# Fitting an antibody to a clostridial thioesterase domain

How could an antibody cover greasy side chains and satisfy charged ones on the same small surface? That was the problem posed by a thioesterase domain-containing protein from an unclassified Clostridium, where hydrophobic residues on strands and loops lay beside asparagines, an arginine and lysines. No experiments informed this work: all structures and binding effects were computational predictions.

The target sequence was: MEFERGINYYELDGMNVVHHSNYIRYMEEARIYLLDKMGLPYKKIEDNGIMIPVLEVNYKYKYPAKFGDIIVVKVDISEFDGIKLGMKYEIRNKETGKVLGIGETKHCFTNSNMRPISLKKVNKEFYDIFEKYAK

The starting antibody Fv was: VH: EVQLVESGGGLVQPGGSLRLSCAASGFDIGWAAMHWVRQAPGKGLEWVASIVAILRFMSYADSVKGRFTISADTSKNTAYLQMNSLRAEDTAVYYCAREAEPDDEDIEGGGDFLLYWGQGTLVTVSS VL: DIQMTQSPSSLSASVGDRVTITCRASQSIGDSLAWYQQKPGKAPKLLIYSADDLHSGVPSRFSGSRSGTDFTLTISSLQPEDFATYYCQQNYQVHYTFGQGTKVEIK

Folding the sequences together gives this model.
Amino acid sequence: MEFERGINYYELDGMNVVHHSNYIRYMEEARIYLLDKMGLPYKKIEDNGIMIPVLEVNYKYKYPAKFGDIIVVKVDISEFDGIKLGMKYEIRNKETGKVLGIGETKHCFTNSNMRPISLKKVNKEFYDIFEKYAK
Amino acid sequence: EVQLVESGGGLVQPGGSLRLSCAASGFDIGWAAMHWVRQAPGKGLEWVASIVAILRFMSYADSVKGRFTISADTSKNTAYLQMNSLRAEDTAVYYCAREAEPDDEDIEGGGDFLLYWGQGTLVTVSS
Amino acid sequence: DIQMTQSPSSLSASVGDRVTITCRASQSIGDSLAWYQQKPGKAPKLLIYSADDLHSGVPSRFSGSRSGTDFTLTISSLQPEDFATYYCQQNYQVHYTFGQGTKVEIK
Repeated sequence: MEFERGINYYELDGMNVVHHSNYIRYMEEARIYLLDKMGLPYKKIEDNGIMIPVLEVNYKYKYPAKFGDIIVVKVDISEFDGIKLGMKYEIRNKETGKVLGIGETKHCFTNSNMRPISLKKVNKEFYDIFEKYAK
Repeated sequence: EVQLVESGGGLVQPGGSLRLSCAASGFDIGWAAMHWVRQAPGKGLEWVASIVAILRFMSYADSVKGRFTISADTSKNTAYLQMNSLRAEDTAVYYCAREAEPDDEDIEGGGDFLLYWGQGTLVTVSS
Repeated sequence: DIQMTQSPSSLSASVGDRVTITCRASQSIGDSLAWYQQKPGKAPKLLIYSADDLHSGVPSRFSGSRSGTDFTLTISSLQPEDFATYYCQQNYQVHYTFGQGTKVEIK
């Protein structure tokens, strides 16, 4: 799944490149986009009493983005068993094809009390959709 | 088999500090909701604190908030209760307990109830 | 915090008697209630979860029920091994609370 966005001027650091923290936000935007395309936006999941907290974020910086660039974030489900959810990301410059970085996020499913749950036990419909897109 | 073994109880003066340990085996403590529950001599059960280590989510009873800290070391599979500014009313047997896990076969749908308990460790706060 | 009011504080009964222990929540908690048994010198043991679900290995003489915010633990025919203190506990919100306990004594 690919998500595109342009770089905004306010996302730059003092060296006129994208501040290192914003790549984490770009991964989040891509994750939201993927969930929306799966028919499982965060709001729908949360309205059903399910949360997906972030446990870990990893990102490797390979080349900076700058104002005026359009980036493409490739996002895929890398791990899913109904308790754990893993995502992987590749960010590239759209025009040049240059890889800007690679990332990974790890998640779990919880109830509203922040207790880990089995999605398969709690909501089989959501489990089946995640399982389909994890292949 | 799930086992929880508390240690670190003892006699301590008011205003003192003590650290309780709960060594866990048979499961990964990082994915569990771990609790401390105490029972004063001849009294009922009182929930003290909980932690879900992988989420860094901790909660405390109002009676201990600001004085007690629950933590976990997943590499040692051990939960802790750091007790500071101890008072006479903190005198109790302290139990470590674990909630049902999401994949427990004996429990439908999982839940937020205390399935496994340790033997308890006695803390006495007395001058 | 949700207050759990448990009654009676103690009771004495004969083997074979029907025993009823009640617990009232200070607000709606749905079925988010557990019952525990504690024998002297031992840690508590789960009996009932989700208000009326019997935990594996618990004798069928134990049952739980709910009517609104009132919860009941029933022992249909009291046995000598049921001498213990019983606690209800809400798990609707993270600041868990226990009832005060009910000591059951066998005459």

Numbering ran sequentially along each chain, without an antibody numbering scheme. A script chose the mutations, and each trial was compared with the working design, the best one up to that point.

## The hydrophobic patch and the arginine

Trial 1 combined heavy-chain Leu55Tyr, Phe57Leu and Asp104Thr, and was predicted to be severely damaging. Heavy-chain Leu55 had nestled against target Pro53, Leu55 and Met114, with heavy-chain Phe57 also on that methionine, while heavy-chain Asp104 made a backbone hydrogen bond with target Lys121. The mutant could not be placed reliably, and no single mutation could be blamed.

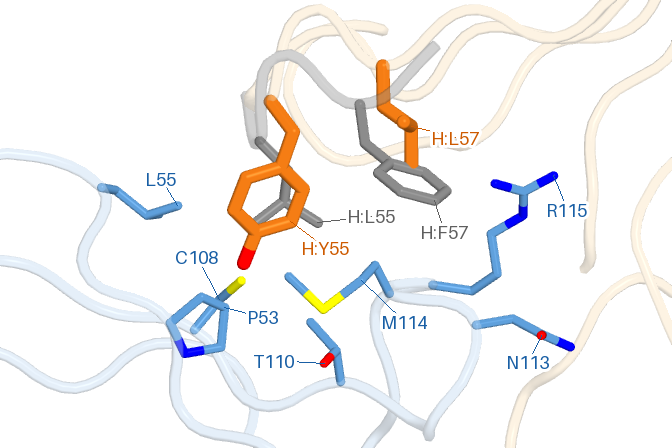
Heavy-chain Leu55Tyr and Phe57Leu near target Pro53, Leu55 and Met114, with old side chains gray, new ones orange and target residues blue. Each close-up shows one of several predicted models, with close polar atoms joined by dashes; the discussion ignores those that don't recur across predictions.

In trial 2, light-chain Tyr96Ser was predicted to be tolerated. The tyrosine, in CDR-L3, had hydrogen-bonded to target Arg115, and the short serine made no lasting contact. That bond seemed dispensable, but without a gain the working design stayed as it was.

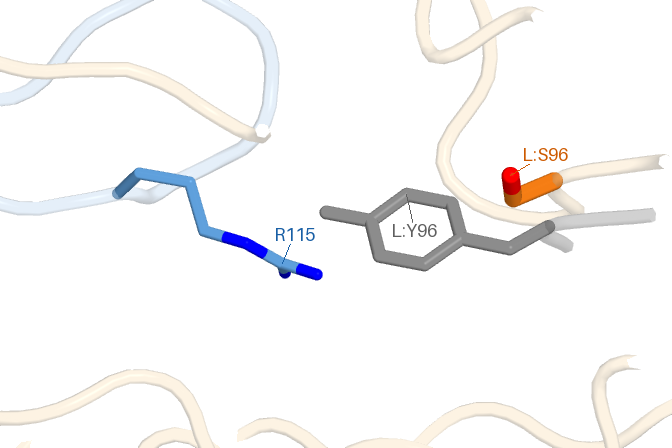
Light-chain Tyr96Ser beside target Arg115.

Trial 3 made heavy-chain Leu55Met alone, and predicted affinity decreased sharply. The leucine's contacts with target Pro53, Leu55 and Met114 gave way to an uncertain binding arrangement. Methionine is similarly hydrophobic but unbranched and more flexible, which suggested that this CDR-H2 position depended on shape.

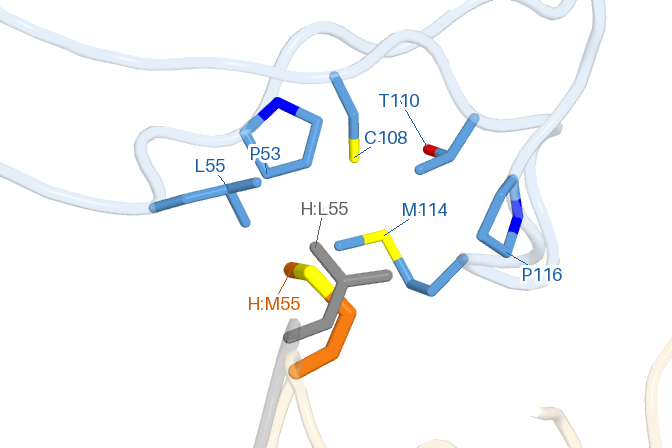
Heavy-chain Leu55Met among target Pro53, Leu55, Met114 and Pro116.

Heavy-chain Glu99Ser, in trial 4, scored level with the working design and was not kept. The glutamate's packing and salt bridge with target Arg115 disappeared, but heavy-chain Asp112 formed a salt bridge to the same arginine. One CDR-H3 carboxylate apparently covered for another.

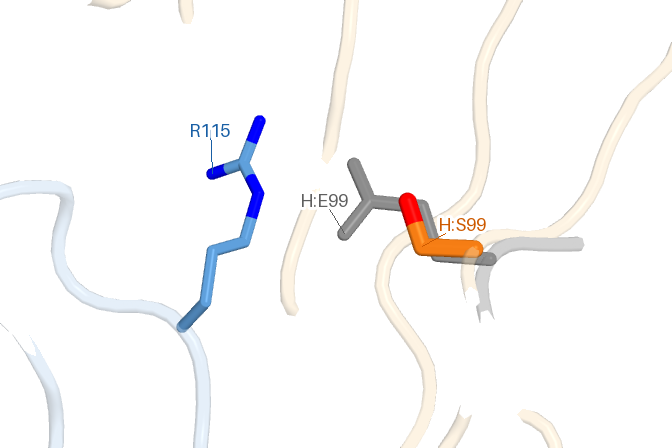
Heavy-chain Glu99Ser beside target Arg115.

## Along the CDR3 loops

Trial 5 introduced light-chain Asn91Tyr, which was predicted to stabilize the complex and was carried forward. Both side chains only grazed target Asn113. Elsewhere, heavy-chain Asp103 came against target Ile83, and heavy-chain Ile107 gained a backbone hydrogen bond with target Lys121. Hydrogen bonds from heavy-chain Asp112 to target Asn113 and from light-chain Tyr96 to target Arg115 were lost. The larger ring may have acted indirectly, by repositioning CDR-H3.

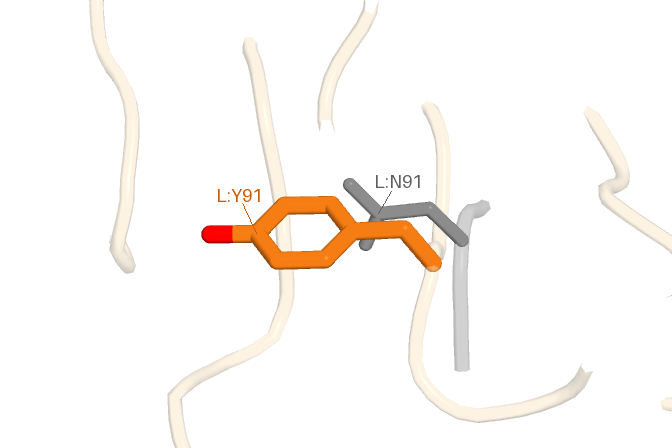
Light-chain Asn91Tyr, with no target residue close enough to draw.

In trial 6, heavy-chain Gly109Ser left predicted affinity essentially unchanged and was set aside. The glycine had brushed target Lys121, whereas the serine had no persistent partner. So faint a contact probably contributed little.

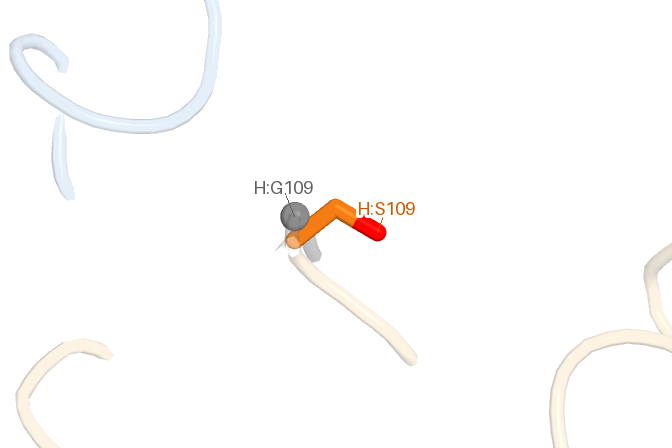
Heavy-chain Gly109Ser, with no target residue within drawing range.

Trial 7 brought together heavy-chain Ala100Pro and Asp103Glu with light-chain Gln93Thr, and the combination was predicted to be advantageous. Heavy-chain position 100 remained out of steady contact, heavy-chain 103 still lay against target Ile83, and light-chain 93 still skimmed target Asn113. Light-chain Tyr96 regained its bond to target Arg115, while heavy-chain Ile107 lost its bond to target Lys121. Proline might have stiffened the loop, and glutamate offered more reach, but neither effect was isolated. All three mutations joined the working design.

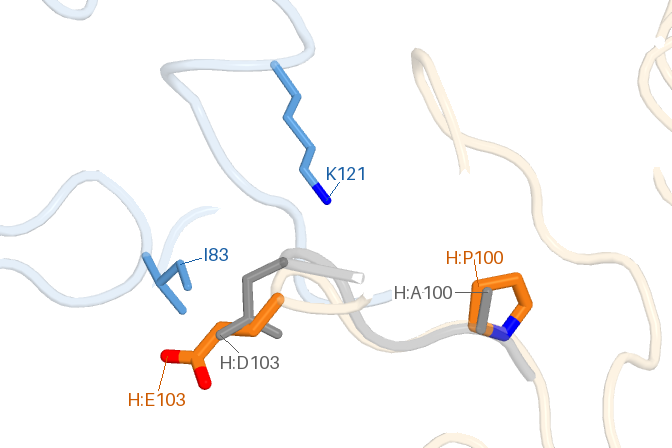
Heavy-chain Asp103Glu and Ala100Pro, with target Ile83 and Lys121.

## Around the strands and their neighboring loops

Heavy-chain Arg56Gly was predicted to be tolerated in trial 8, and was not adopted. Neither residue engaged the target consistently, although neighboring heavy-chain Leu55 lost a contact with target Pro116. The arginine's charge appeared unnecessary.

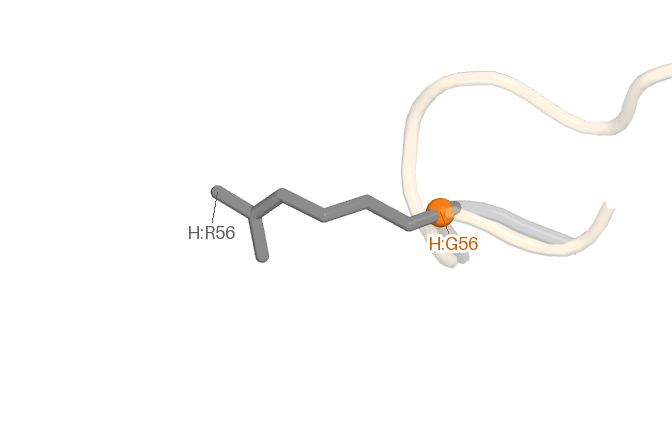
Heavy-chain Arg56Gly, with no target residue near enough to show.

Trial 9, heavy-chain Trp31Tyr and Pro102Trp with light-chain Val94Leu, scored below the working design and was discarded. In CDR-H1, the smaller ring kept target Lys84 and Pro116 and reached Ile83, but gave up target Leu55 and Cys108. The new CDR-H3 tryptophan retained the proline's partners, target Ile83, Pro116, Ile117, Ser118 and Lys121. The light-chain leucine merely grazed target Asn113 and Arg115, where valine had rested against the asparagine.

Heavy-chain Leu55 gained target Thr110, but heavy-chain Glu103 left target Ile83, and hydrogen bonds from heavy-chain Asp104 to target Lys121 and heavy-chain Asp112 to target Asn111 vanished. Poorer strand coverage and a disturbed CDR-H3 were both plausible causes.

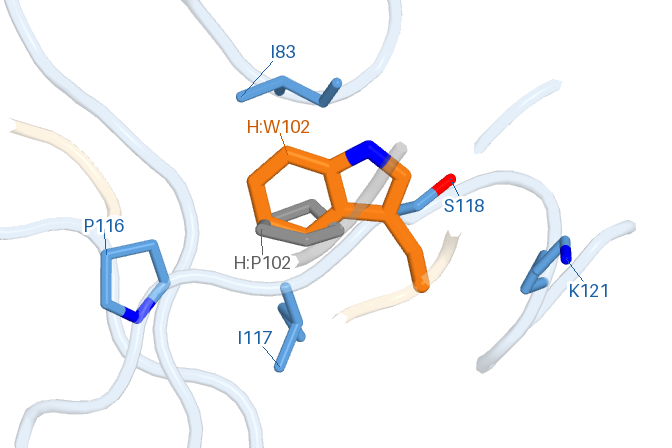
Heavy-chain Pro102Trp beside target Ile83, Pro116, Ile117, Ser118 and Lys121.

With heavy-chain Phe57Ser, in trial 10, predicted affinity decreased, so phenylalanine stayed. Its ring had covered target Met114, which serine scarcely reached. Heavy-chain Leu55 picked up target Thr110, but this apparently could not replace a broad nonpolar face against the methionine.

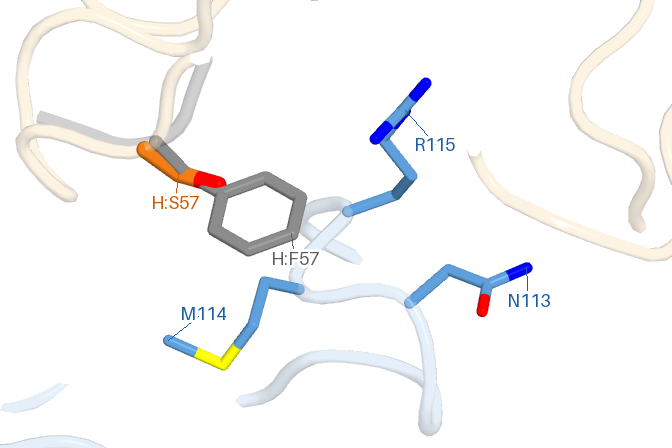
Heavy-chain Phe57Ser near target Asn113, Met114 and Arg115.

Trial 11, heavy-chain Ala32Ile, scored above the working design and replaced it. Neither alanine nor isoleucine held a target contact. However, heavy-chain Glu103 now leaned against target Ser118 and hydrogen-bonded to it, and target Lys121 gained a backbone bond with heavy-chain Ile107 while losing one with heavy-chain Pro102. The added bulk in CDR-H1 may have braced CDR-H3 from within the antibody.

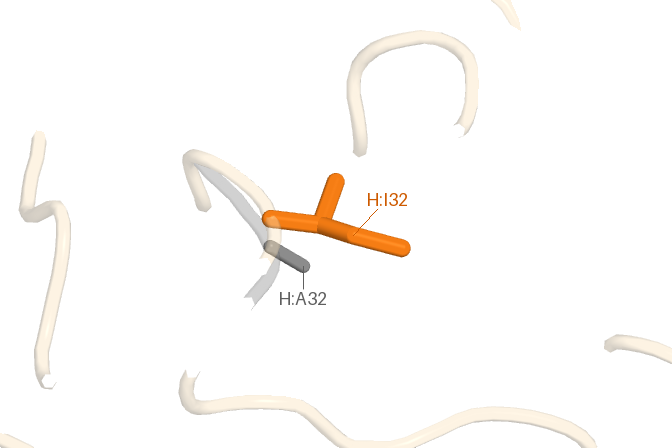
Heavy-chain Ala32Ile, with no target residue close enough to appear.

Trial 12 combined heavy-chain Leu55Phe, Phe57His and Asp104Gly, and was predicted to destabilize the complex severely. The original residues had supplied packing against target Pro53, Leu55, Met114 and Pro116 and a backbone bond with target Lys121. No trustworthy arrangement emerged for the mutant, which was dropped. The result again fitted a need for leucine at heavy-chain 55, though the other mutations could have contributed.

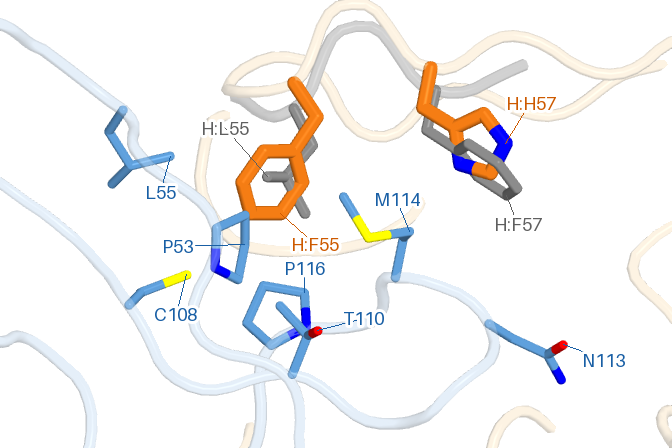
Heavy-chain Leu55Phe and Phe57His near target Pro53, Leu55, Met114 and Pro116.

## The light-chain edge and CDR-H2

In trial 13, light-chain Asp52Ser was predicted to be neutral and was not retained. This CDR-L2 position had no stable target partner before or after, which probably explained why removing its charge mattered little.

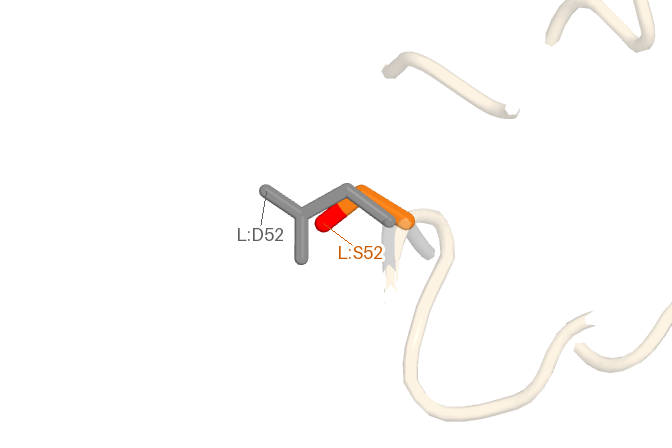
Light-chain Asp52Ser, with no target residue in drawing range.

Light-chain Val94Ala, in trial 14, scored alongside the working design, which kept its valine. Firm contact with target Asn113 became a light touch on target Asn113 and Arg115. Nonpolar packing against this polar edge seemed to be worth little.

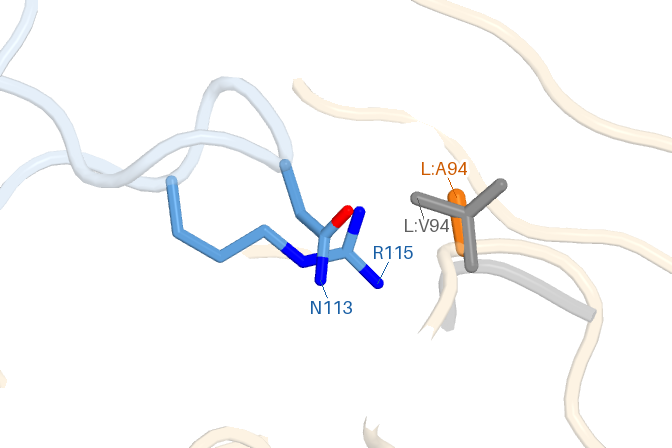
Light-chain Val94Ala beside target Asn113 and Arg115.

Trial 15 made heavy-chain Ile54Asn, which was predicted to be damaging and was rejected. Isoleucine had sat against target Leu55, whereas asparagine hardly met it. Heavy-chain Trp31 also lost target Pro116, and heavy-chain Leu55 lost target Pro53. A polar amide seemed to loosen the surrounding hydrophobic cluster.

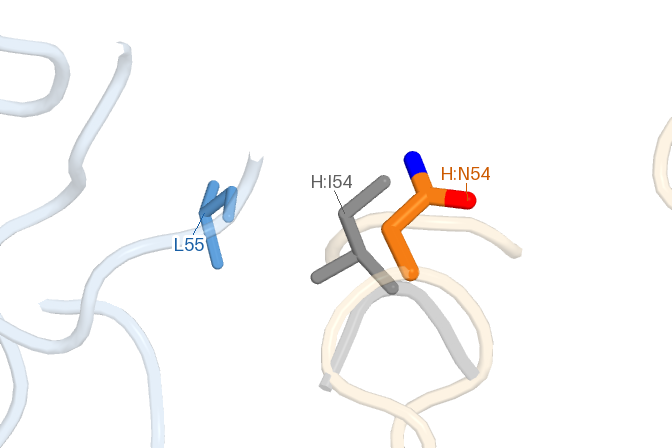
Heavy-chain Ile54Asn beside target Leu55.

## The whole interface

The best design came from trial 11. It carried heavy-chain Ala32Ile, Ala100Pro and Asp103Glu with light-chain Asn91Tyr and Gln93Thr, and scored far above the start, with a confidently predicted interface.

Its sequence was: VH: EVQLVESGGGLVQPGGSLRLSCAASGFDIGWIAMHWVRQAPGKGLEWVASIVAILRFMSYADSVKGRFTISADTSKNTAYLQMNSLRAEDTAVYYCAREPEPEDEDIEGGGDFLLYWGQGTLVTVSS VL: DIQMTQSPSSLSASVGDRVTITCRASQSIGDSLAWYQQKPGKAPKLLIYSADDLHSGVPSRFSGSRSGTDFTLTISSLQPEDFATYYCQQYYTVHYTFGQGTKVEIK

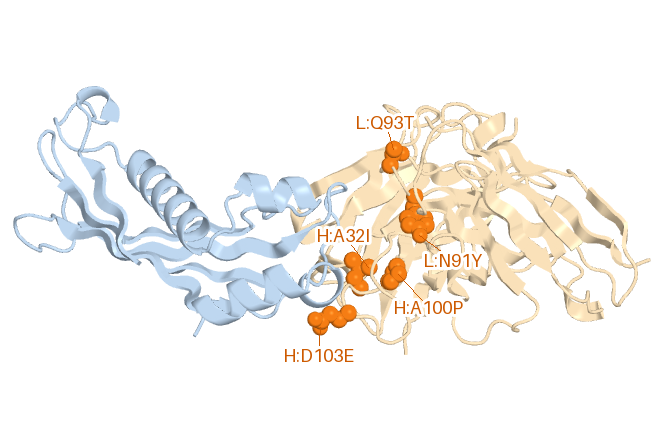
The final complex, with the target pale blue, the binder pale orange and side chains differing from the start as orange spheres.

What, then, did this target want? The predictions favored a closely fitted hydrophobic cluster: leucine at heavy-chain 55 against target Pro53, Leu55, Met114 and Pro116, isoleucine at heavy-chain 54 against target Leu55, and phenylalanine at heavy-chain 57 over target Met114. Heavy-chain Trp31 and Pro102 extended the covered surface, though neither was tested alone.

On the polar side, the favored design offered target Arg115 a carboxylate, target Ser118 a hydrogen bond from heavy-chain Glu103, and target Lys121 backbone bonds with CDR-H3. Individual partners of the arginine appeared replaceable. The predictions also favored larger side chains at heavy-chain 32 and light-chain 91, probably as loop supports. They argued against small or polar replacements at heavy-chain 54 and 57, and most strongly against exchanging heavy-chain Leu55, even for another hydrophobic residue.